Client: The target is small ribosomal subunit protein uS10, from the Terrabacteria group: MADKKMRITLRAYDHKLIDQTAEQIVTVAKKSGARVSGPIPLPTKKEIVTILRAVHKYKDSREQFEQRTHKRLIDVEATPKIVEVLTRLDLPAGVEVKVKQS

The starting nanobody, numbered sequentially along its chain, is: EVKLVESGGGLVQPGGSLRLSCAASGSDSNFDLMGWYRQTPGKQRDLVADILSDGSTEYGDSVKGRFTISRDNTKNTVYLQMNSLKPEDTAVYYCYGKLTLQGRYWGQGTQVTVSS

Predicted complex (target, then binder):
């Protein structure tokens, strides 16, 4: 059993981007021989954003937009080789990544 | 805010040596990867060397055997010992730091000039 693991949390507004990024991380880690769990979807955070719109001739109006924050969880066995490979990996912008090692 | 400050650049004769330093400060300045890129006018930045917190290193082909990268994790500082310098090594040298699965943070650069 590995004594050390890396827990990777991804957050993004774009579900396609977060899934592509998760796949990239998992693929690289598996190619390097790591045991990988996930990506596990976590509950999506929904926010209602209300914007006041000035209607040119008439009184203001309101529009509501739903903003979704998608989350994914990946656990990776954190051998020195795996950490090296993942640290040198470049990821696309637009995905927030948090890493926790145990 | 994270700040990377390079020092040690300057003018040196061919065959000479320089030692560059780069100190990182601020929140999240405990970088997993630190290193150096260089840029000559009209070209993209090229990898010179980098080093992980565990001491694992990577070097650009043109500097292998001549340059040595090291770091002091307690000071969040990376060093580049440049020996047997050639005119082709003339460039602006940029320090960078990177956290695992994050983007790179860059310093402002330091000029190294190798000329007679």
């Amino acid at each position: 059993m590995a004594d050390k693991k890396m827990r990777i949390t991804l957050r993004a507004y774009d579900h396609k981007l977060i899934d592509q990024t998760a796949e990239q991380i998992v693929t690289v880690a598996k190619k390097s021989g790591a045991r990988v769990s996930g990506p596990i979807p976590l509950p999506t955070k929904k926010e209602i954003v209300t914007i006041l719109r000035a209607v040119h001739k008439y009184k203001d109006s309101r529009e509501q937009f739903e903003q979704r924050t998608h989350k994914r969880l990946i656990d990776v066995e954190a051998t020195p080789k795996i950490v090296e490979v993942l640290t040198r990996l470049d990821l696309p912008a637009g995905v927030e990544v948090k890493v926790k090692q145990s | 805010e994270v700040k990377l400050v390079e020092s040690g650049g300057g003018l040196v004769q061919p065959g000479g040596s320089l030692r560059l330093s780069c100190a990182a400060s601020g929140s999240d300045s405990n970088f997993d990867l630190m290193g150096w890129y260089r840029q000559t006018p009209g070209k993209q930045r090229d990898l010179v060397a980098d080093i992980l917190s565990d001491g694992s290193t990577e070097y650009g082909d043109s500097v292998k055997g001549r340059f040595t990268i090291s770091r002091d994790n307690t000071k969040n500082t990376v060093y580049l010992q440049m020996n047997s310098l050639k005119p082709e090594d003339t460039a602006v040298y940029y320090c960078y730091g990177k956290l695992t699965l994050q983007g790179r943070y860059w310093g402002q650069g330091t000029q190294v000039t190798v000329s007679s």

Consultant: Every structure and effect discussed here comes from computational prediction of the binding interface, not from measurement.

Client: What does L99R do in the binder's CDR3, where the leucine has no stable contact with the target?

Consultant: Predicted affinity rises, and this mutant becomes the incumbent. The arginine makes no lasting contact either, so the contacts don't explain the gain.

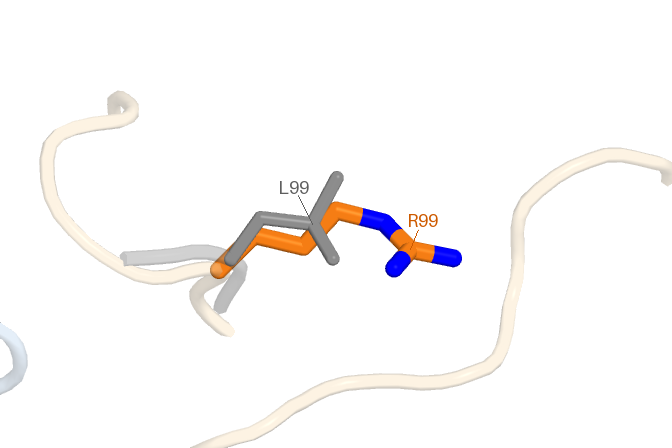
L99R, with no target residue near enough to draw; close-ups show old side chains in gray, new ones in orange and target residues in blue. Throughout, dashed lines are the polar contacts of just the one model drawn; a bond that most other predictions lack is treated as absent in the text.

Client: How about D50I+L52N+Q102N? In CDR2, D50 forms a salt bridge with the target's R88, and L52 rests against its E84, T87 and R88. In CDR3, Q102 hydrogen-bonds to the backbone of target V97.

Consultant: That is a large predicted loss, with no reliable placement of the binder. Isoleucine cannot pair with arginine's charge, asparagine at 52 offers less nonpolar surface, and the shorter side chain at 102 may not reach the backbone. Any of these could contribute.

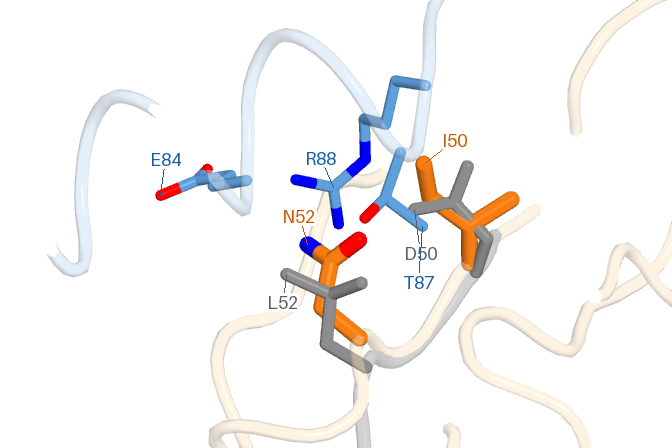
L52N and D50I, overlaid on the earlier pose, near target E84, T87 and R88.

Client: And D32Y+L101D?

Consultant: The binder's D32, in CDR1, only grazes target T87, while its L101, in CDR3, sits among target I8, I25, L86, L91, V97 and V99. Predicted affinity falls sharply, and no convincing complex forms. Those six residues make a hydrophobic pocket, where burying an aspartate would be costly. That is my main suspect, though the tyrosine comes with it.

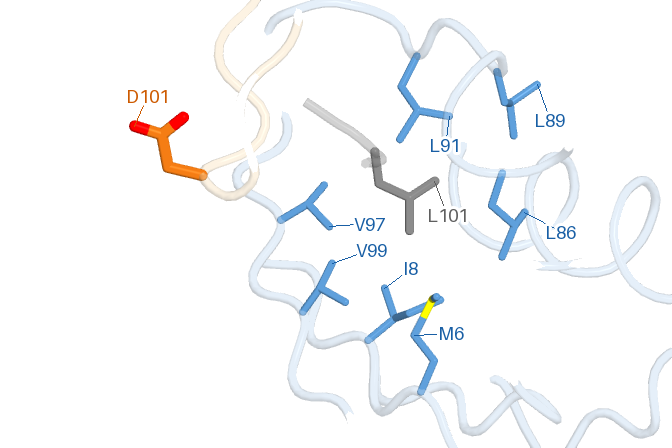
L101D, overlaid on the earlier pose, among target residues including I8, L86, L91, V97 and V99.

Client: What about L33M+T100V+R104N? The binder's L33, in CDR1, leans on target R88. In CDR3, T100 touches target M6, L86 and T87 and hydrogen-bonds to T87, and R104 forms a salt bridge with target D90.

Consultant: Predicted binding is greatly reduced. M33 touches T87 and R88, and V100 adds target V99 but loses the hydrogen bond. N104 has no steady partner, although the binder's K98 now pairs with D90. The binder's D54 also comes close to the similarly charged target E84, and its E58 stops lying against R88. The lost polar bonds and new repulsion may outweigh the added packing.

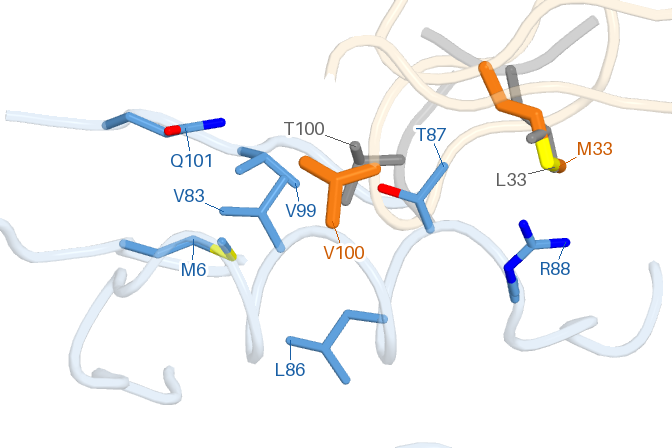
T100V and L33M near target residues including M6, L86, T87, R88 and V99.

Client: How does L101D+R104T fare? It replaces the leucine in the pocket and the arginine paired with target D90.

Consultant: Predicted affinity is far lower, and the binder's position is uncertain. Threonine cannot make the salt bridge, and aspartate again brings charge to a greasy site. Both L101D mutants fare badly, which strengthens that suspicion without isolating it.

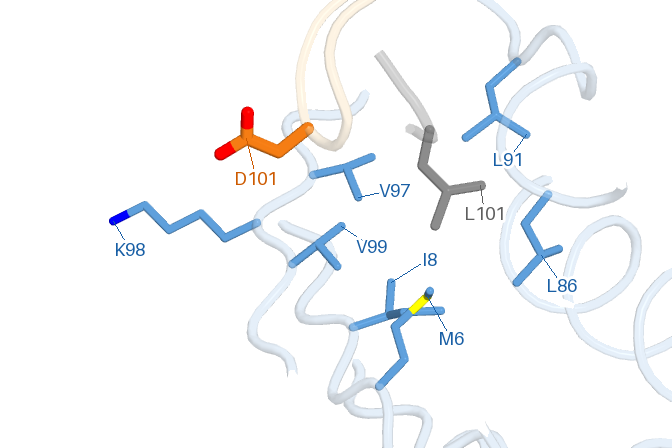
L101D, overlaid on the earlier pose, with target residues including I8, L86, L91, V97 and V99.

Client: Take L33I+L52N. Both binder leucines touch target R88, and L52 also meets E84 and T87.

Consultant: The pair brings a heavy predicted loss and no trustworthy pose. Isoleucine branches closer to the backbone than leucine, and asparagine is smaller and polar, so either could spoil the fit against this target helix.

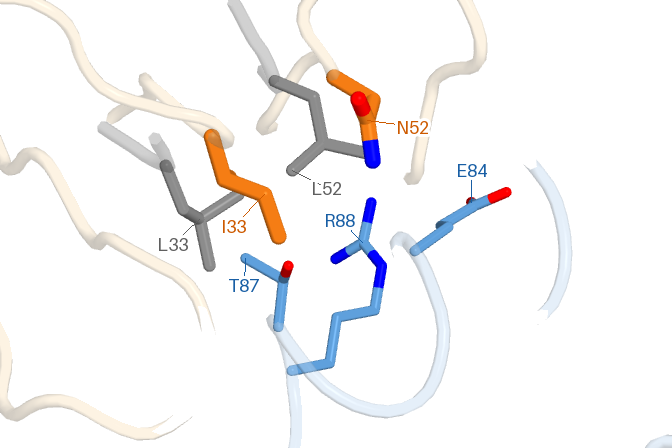
L52N and L33I beside target E84, T87 and R88.

Client: What happens with L33R+S56D?

Consultant: The binder's L33 lies against target R88, and S56, in CDR2, just brushes target E84 and R88. Predicted affinity falls steeply, with no dependable binding arrangement. Plausibly each new charge meets its own kind, R33 near R88 and D56 near E84, but without a pose that remains a guess.

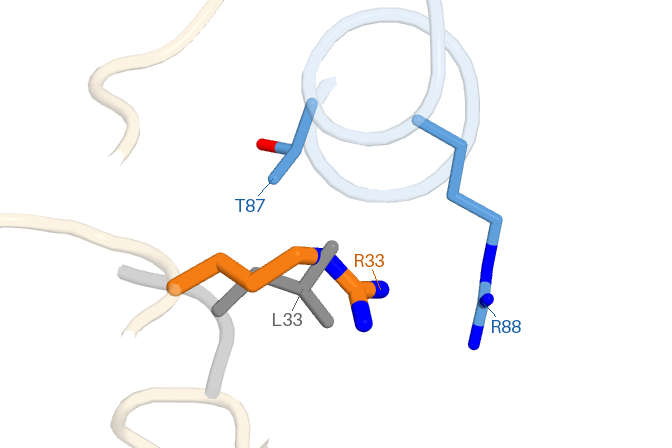
L33R beside target T87 and R88.

Client: And K98Y+L101M? The binder's K98, in CDR3, hydrogen-bonds to the backbone of target T87 and L89 and touches D90, while L101 fills the pocket.

Consultant: Predicted binding is much reduced, and the binder finds no clear resting place. Lysine's amino group suits backbone carbonyls at the end of a helix, a role tyrosine would struggle to copy. Methionine stays hydrophobic but has a different shape. I cannot divide the blame between them.

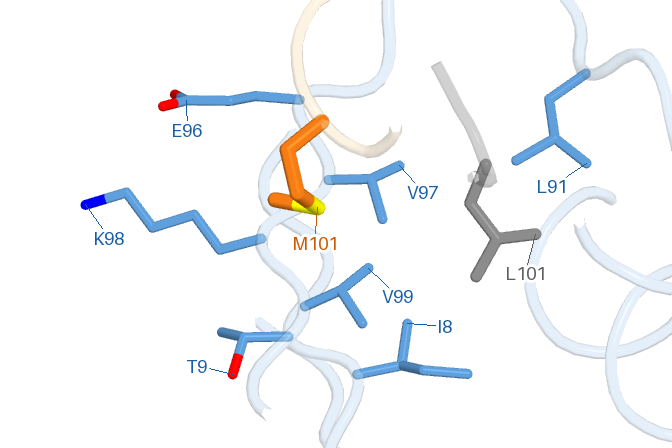
L101M, overlaid on the earlier pose, near target residues including I8, L91, V97 and V99.

Client: What of E58Q+L101G+Q102D?

Consultant: The binder's E58, in CDR2, lies against target R88 and forms a salt bridge with it, L101 occupies the pocket, and Q102 bonds to the backbone of target V97. The predicted loss is large, and no credible pose emerges. Glycine would leave the pocket empty, probably the greatest cost. Glutamine also drops a charge, and aspartate cannot donate a hydrogen bond to a backbone carbonyl.

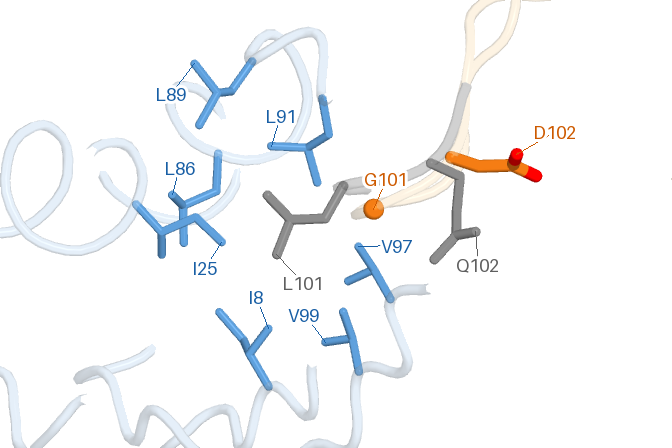
L101G and Q102D near target residues including I8, I25, L86, L91, V97 and V99.

Client: How about S56H+T100I? The binder's S56 only skims target E84 and R88, and T100 contacts target M6, L86 and T87, with a hydrogen bond to T87.

Consultant: Predicted affinity is higher, so this becomes the incumbent, with R99 retained. H56 settles against E84 and makes a backbone hydrogen bond to R88. I100 gives up the threonine's hydrogen bond but adds target V83 and V99 to its neighbors. The larger nonpolar side chain seems to suit this mostly hydrophobic patch, though histidine may share the credit.

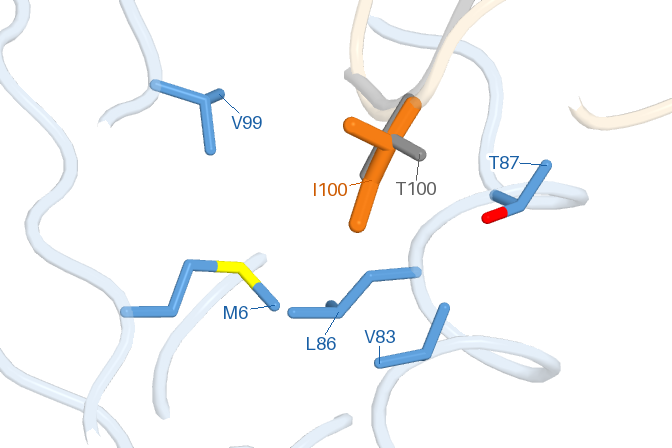
T100I with target M6, V83, L86, T87 and V99.

Client: What does L101A do alone? The leucine is still surrounded by target I8, I25, L86, L91, V97 and V99.

Consultant: Predicted affinity falls a long way, and the complex has no well-defined pose. Here the effect belongs to one position. Alanine is nonpolar, but its methyl group is presumably too small to fill the pocket. This supports L101 as an anchor.

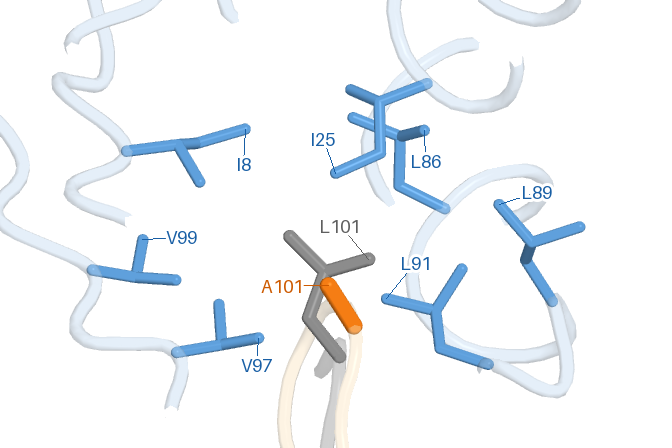
L101A among target residues including I8, I25, L86, L91, V97 and V99.

Client: And L52Y+D54S+E58K, all in CDR2? L52 touches target E84, T87 and R88, D54 has no stable contact, and E58 lies against R88 in a salt bridge.

Consultant: Predicted binding is improved, and all three changes join the incumbent. Y52 lies against E84 and R88, hydrogen-bonding to the backbone of E84 and to R88. S54 and H56 both hydrogen-bond to E84, and the binder's L101 gains a backbone-to-backbone bond with target L86. K58 still touches R88, but now sets one positive charge beside another. The new hydrogen bonds, with one less acid near E84, probably outweigh that, so the lysine itself need not be helpful.

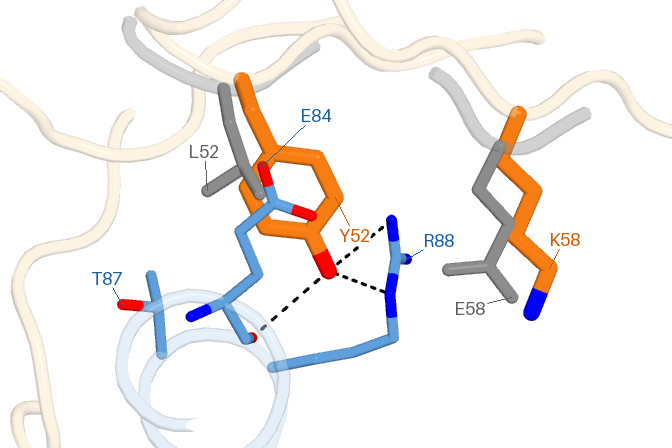
L52Y and E58K beside target E84, T87 and R88.

Client: What about Y52I+K58E+I100K?

Consultant: The binder's Y52 bonds to target E84 and R88, K58 sits beside R88, and I100 covers target M6, V83, L86, T87 and V99. Predicted affinity is much lower, with no reliable pose. Glutamate could restore the old salt bridge, but isoleucine cannot make tyrosine's hydrogen bonds, and lysine at 100 brings charge to a nonpolar patch. Those two are the likelier causes.

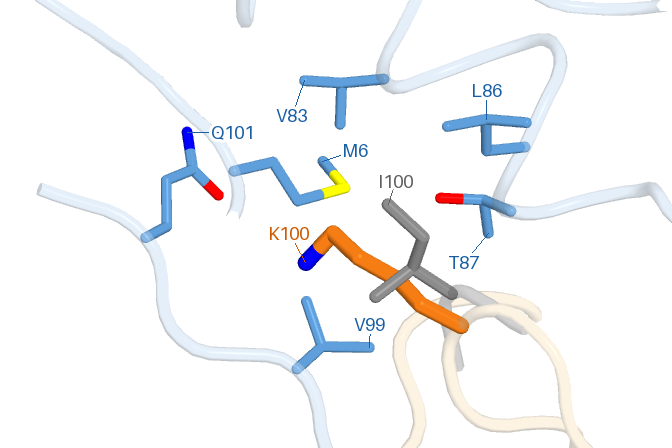
I100K near target residues including M6, V83, L86, T87 and V99.

Client: Consider D32I+S54M+I100L. The binder's D32 now rests on target T87, S54 hydrogen-bonds to target E84, and I100 spans the patch from M6 to V99.

Consultant: A large predicted loss follows. I32 still meets T87, but M54 hardly reaches E84, and L100 keeps only target L86 and V99. The binder's L33 loses its contact with T87, and L101 and Q102 lose their hydrogen bonds to the target backbone. Leucine is the same size as isoleucine, so shape may matter at 100, although the missing serine bond could matter too.

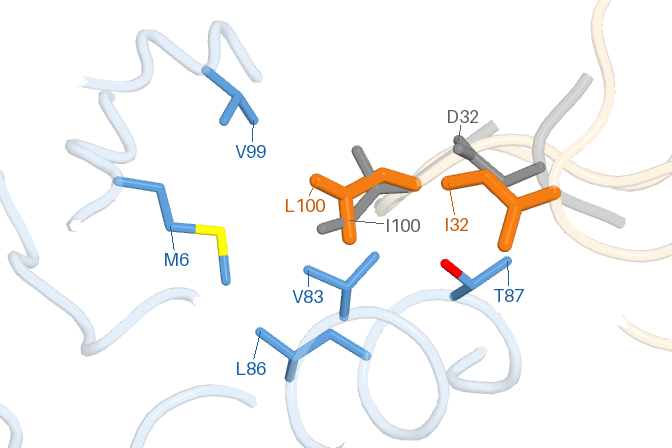
I100L and D32I with target M6, V83, L86, T87 and V99.

Client: How does Y52F+I100V+L101I compare? Y52 hydrogen-bonds to target E84 and R88, I100 covers its patch, and L101 fills the pocket while bonding to the backbone of target L86.

Consultant: Predicted affinity falls markedly, conservative as the changes are. F52 touches E84, T87 and R88 but, lacking the hydroxyl, makes neither hydrogen bond. V100 loses target V83 and T87, and the binder's Q102 loses its bond to target V97. I101 keeps all six pocket neighbors and the backbone bond, so the contacts point more toward positions 52 and 100, without clearing 101.

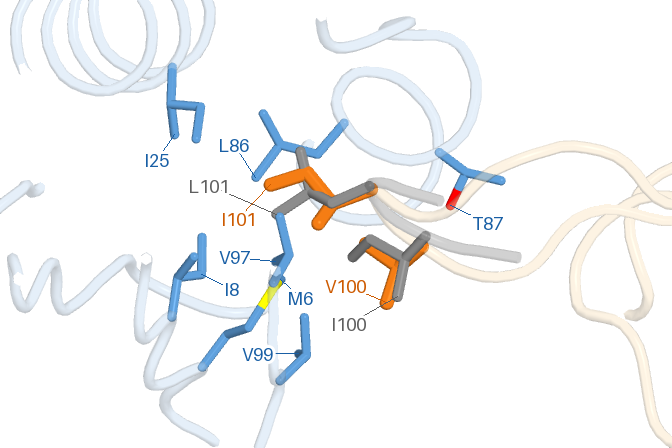
L101I and I100V with target residues including M6, I8, I25, L86, V97 and V99.

Client: And L33I+D50R+Y52V?

Consultant: In the incumbent, L33 touches target T87, while D50 forms its salt bridge with target R88 and Y52 bonds to both R88 and E84. Predicted binding is severely reduced, and the binder cannot be placed with confidence. Arginine at 50 would turn attraction into repulsion, with the binder's K58 already nearby, and valine lacks tyrosine's reach and hydroxyl. The share due to I33 is unclear.

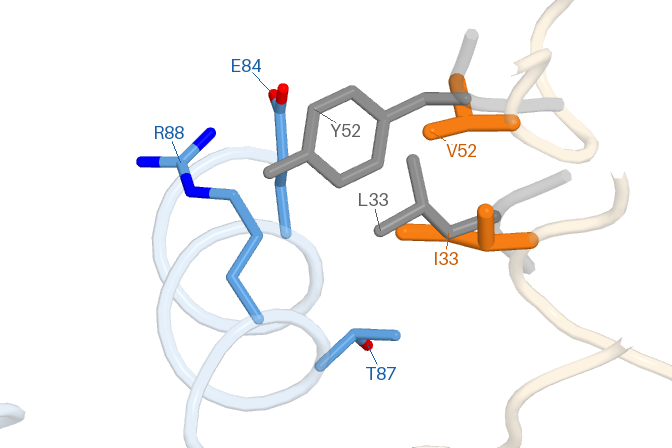
Y52V and L33I near target E84, T87 and R88.

Client: What comes of Y52N+K58L+L101T? Y52 bonds to target E84 and R88, K58 lies alongside R88, and L101 sits in the pocket.

Consultant: Predicted affinity is far lower, and no persuasive pose appears. Leucine at 58 would remove a repulsion, but asparagine is probably too short to stand in for tyrosine. Threonine is small and partly polar, a poor match for a pocket where alanine already falls short.

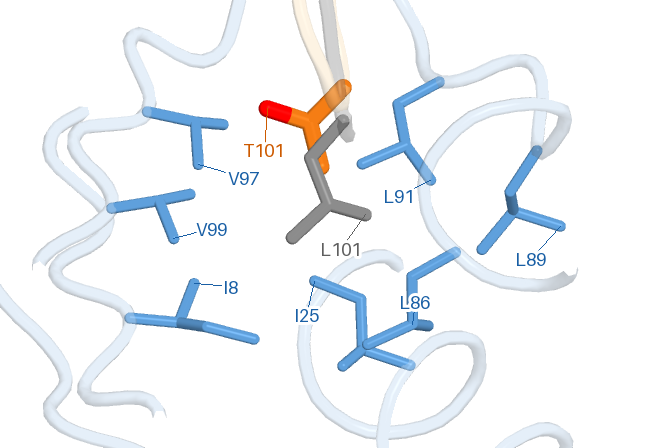
L101T among target residues including I8, I25, L86, L91, V97 and V99.

Client: How about F31L+D32Y in CDR1? F31 has no lasting target contact, and D32 touches target T87.

Consultant: The result is a large predicted loss. L31 stays clear of the target, and Y32 touches target V83 as well as T87. The binder's Y52 picks up T87 and L101 picks up target L89, while I100 loses T87. These contacts don't explain so large a fall. F31 might support the loop's shape, or Y32 might crowd I100.

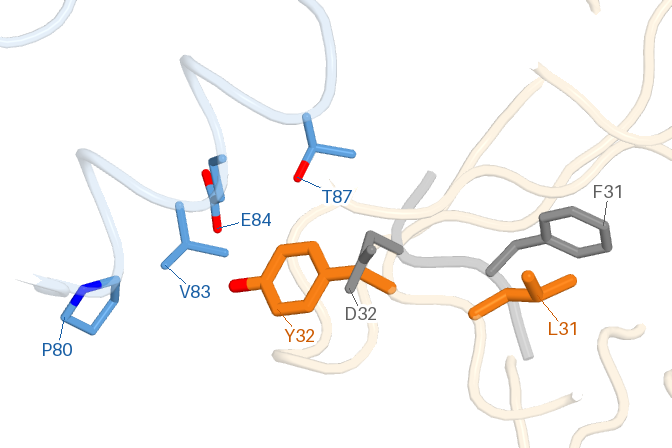
D32Y and F31L near target P80, V83, E84 and T87.

Client: Which design comes out best overall?

Consultant: The incumbent carrying L52Y+D54S+S56H+E58K+L99R+T100I. Its predicted affinity is far higher than the starting nanobody's, though confidence in the modelled interface is only moderate. Its sequence is: EVKLVESGGGLVQPGGSLRLSCAASGSDSNFDLMGWYRQTPGKQRDLVADIYSSGHTKYGDSVKGRFTISRDNTKNTVYLQMNSLKPEDTAVYYCYGKRILQGRYWGQGTQVTVSS

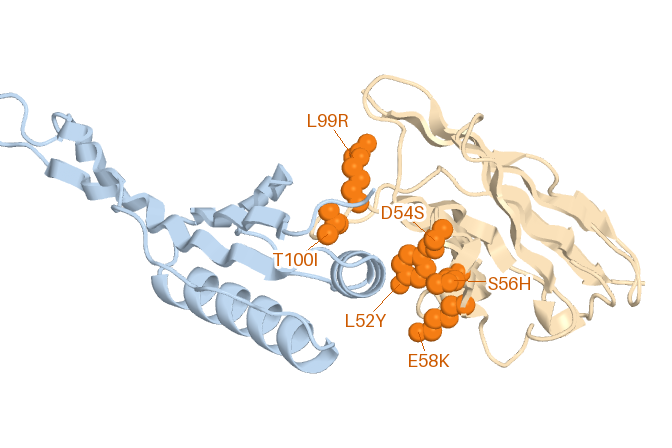
The whole final complex, with the target in pale blue, the binder in pale orange and side chains that differ from the start as orange spheres.

Client: So what does this target want from a binder?

Consultant: The predictions favor a hydrophobic anchor with polar bonds around it. Leucine at binder position 101 fills the pocket of target I8, I25, L86, L91, V97 and V99, and isoleucine at 100 covers the adjoining patch around M6 and V83. On the target helix, they favor hydrogen-bonding side chains facing E84 and R88: tyrosine at 52, serine at 54 and histidine at 56, with aspartate at 50 pairing with R88. They also favor keeping the binder's K98 and Q102 for bonds to the target backbone, R104 for target D90, and D32 and L33 against T87. Arginine at 99 helps without any steady contact.

They disfavor small or charged residues at 101 and, less certainly, charge or a different shape at 100, loss of the hydroxyl at 52, and a positive charge at 33 or 50. Most of these preferences rest on changes made together, and extra contacts alone do not guarantee a predicted gain.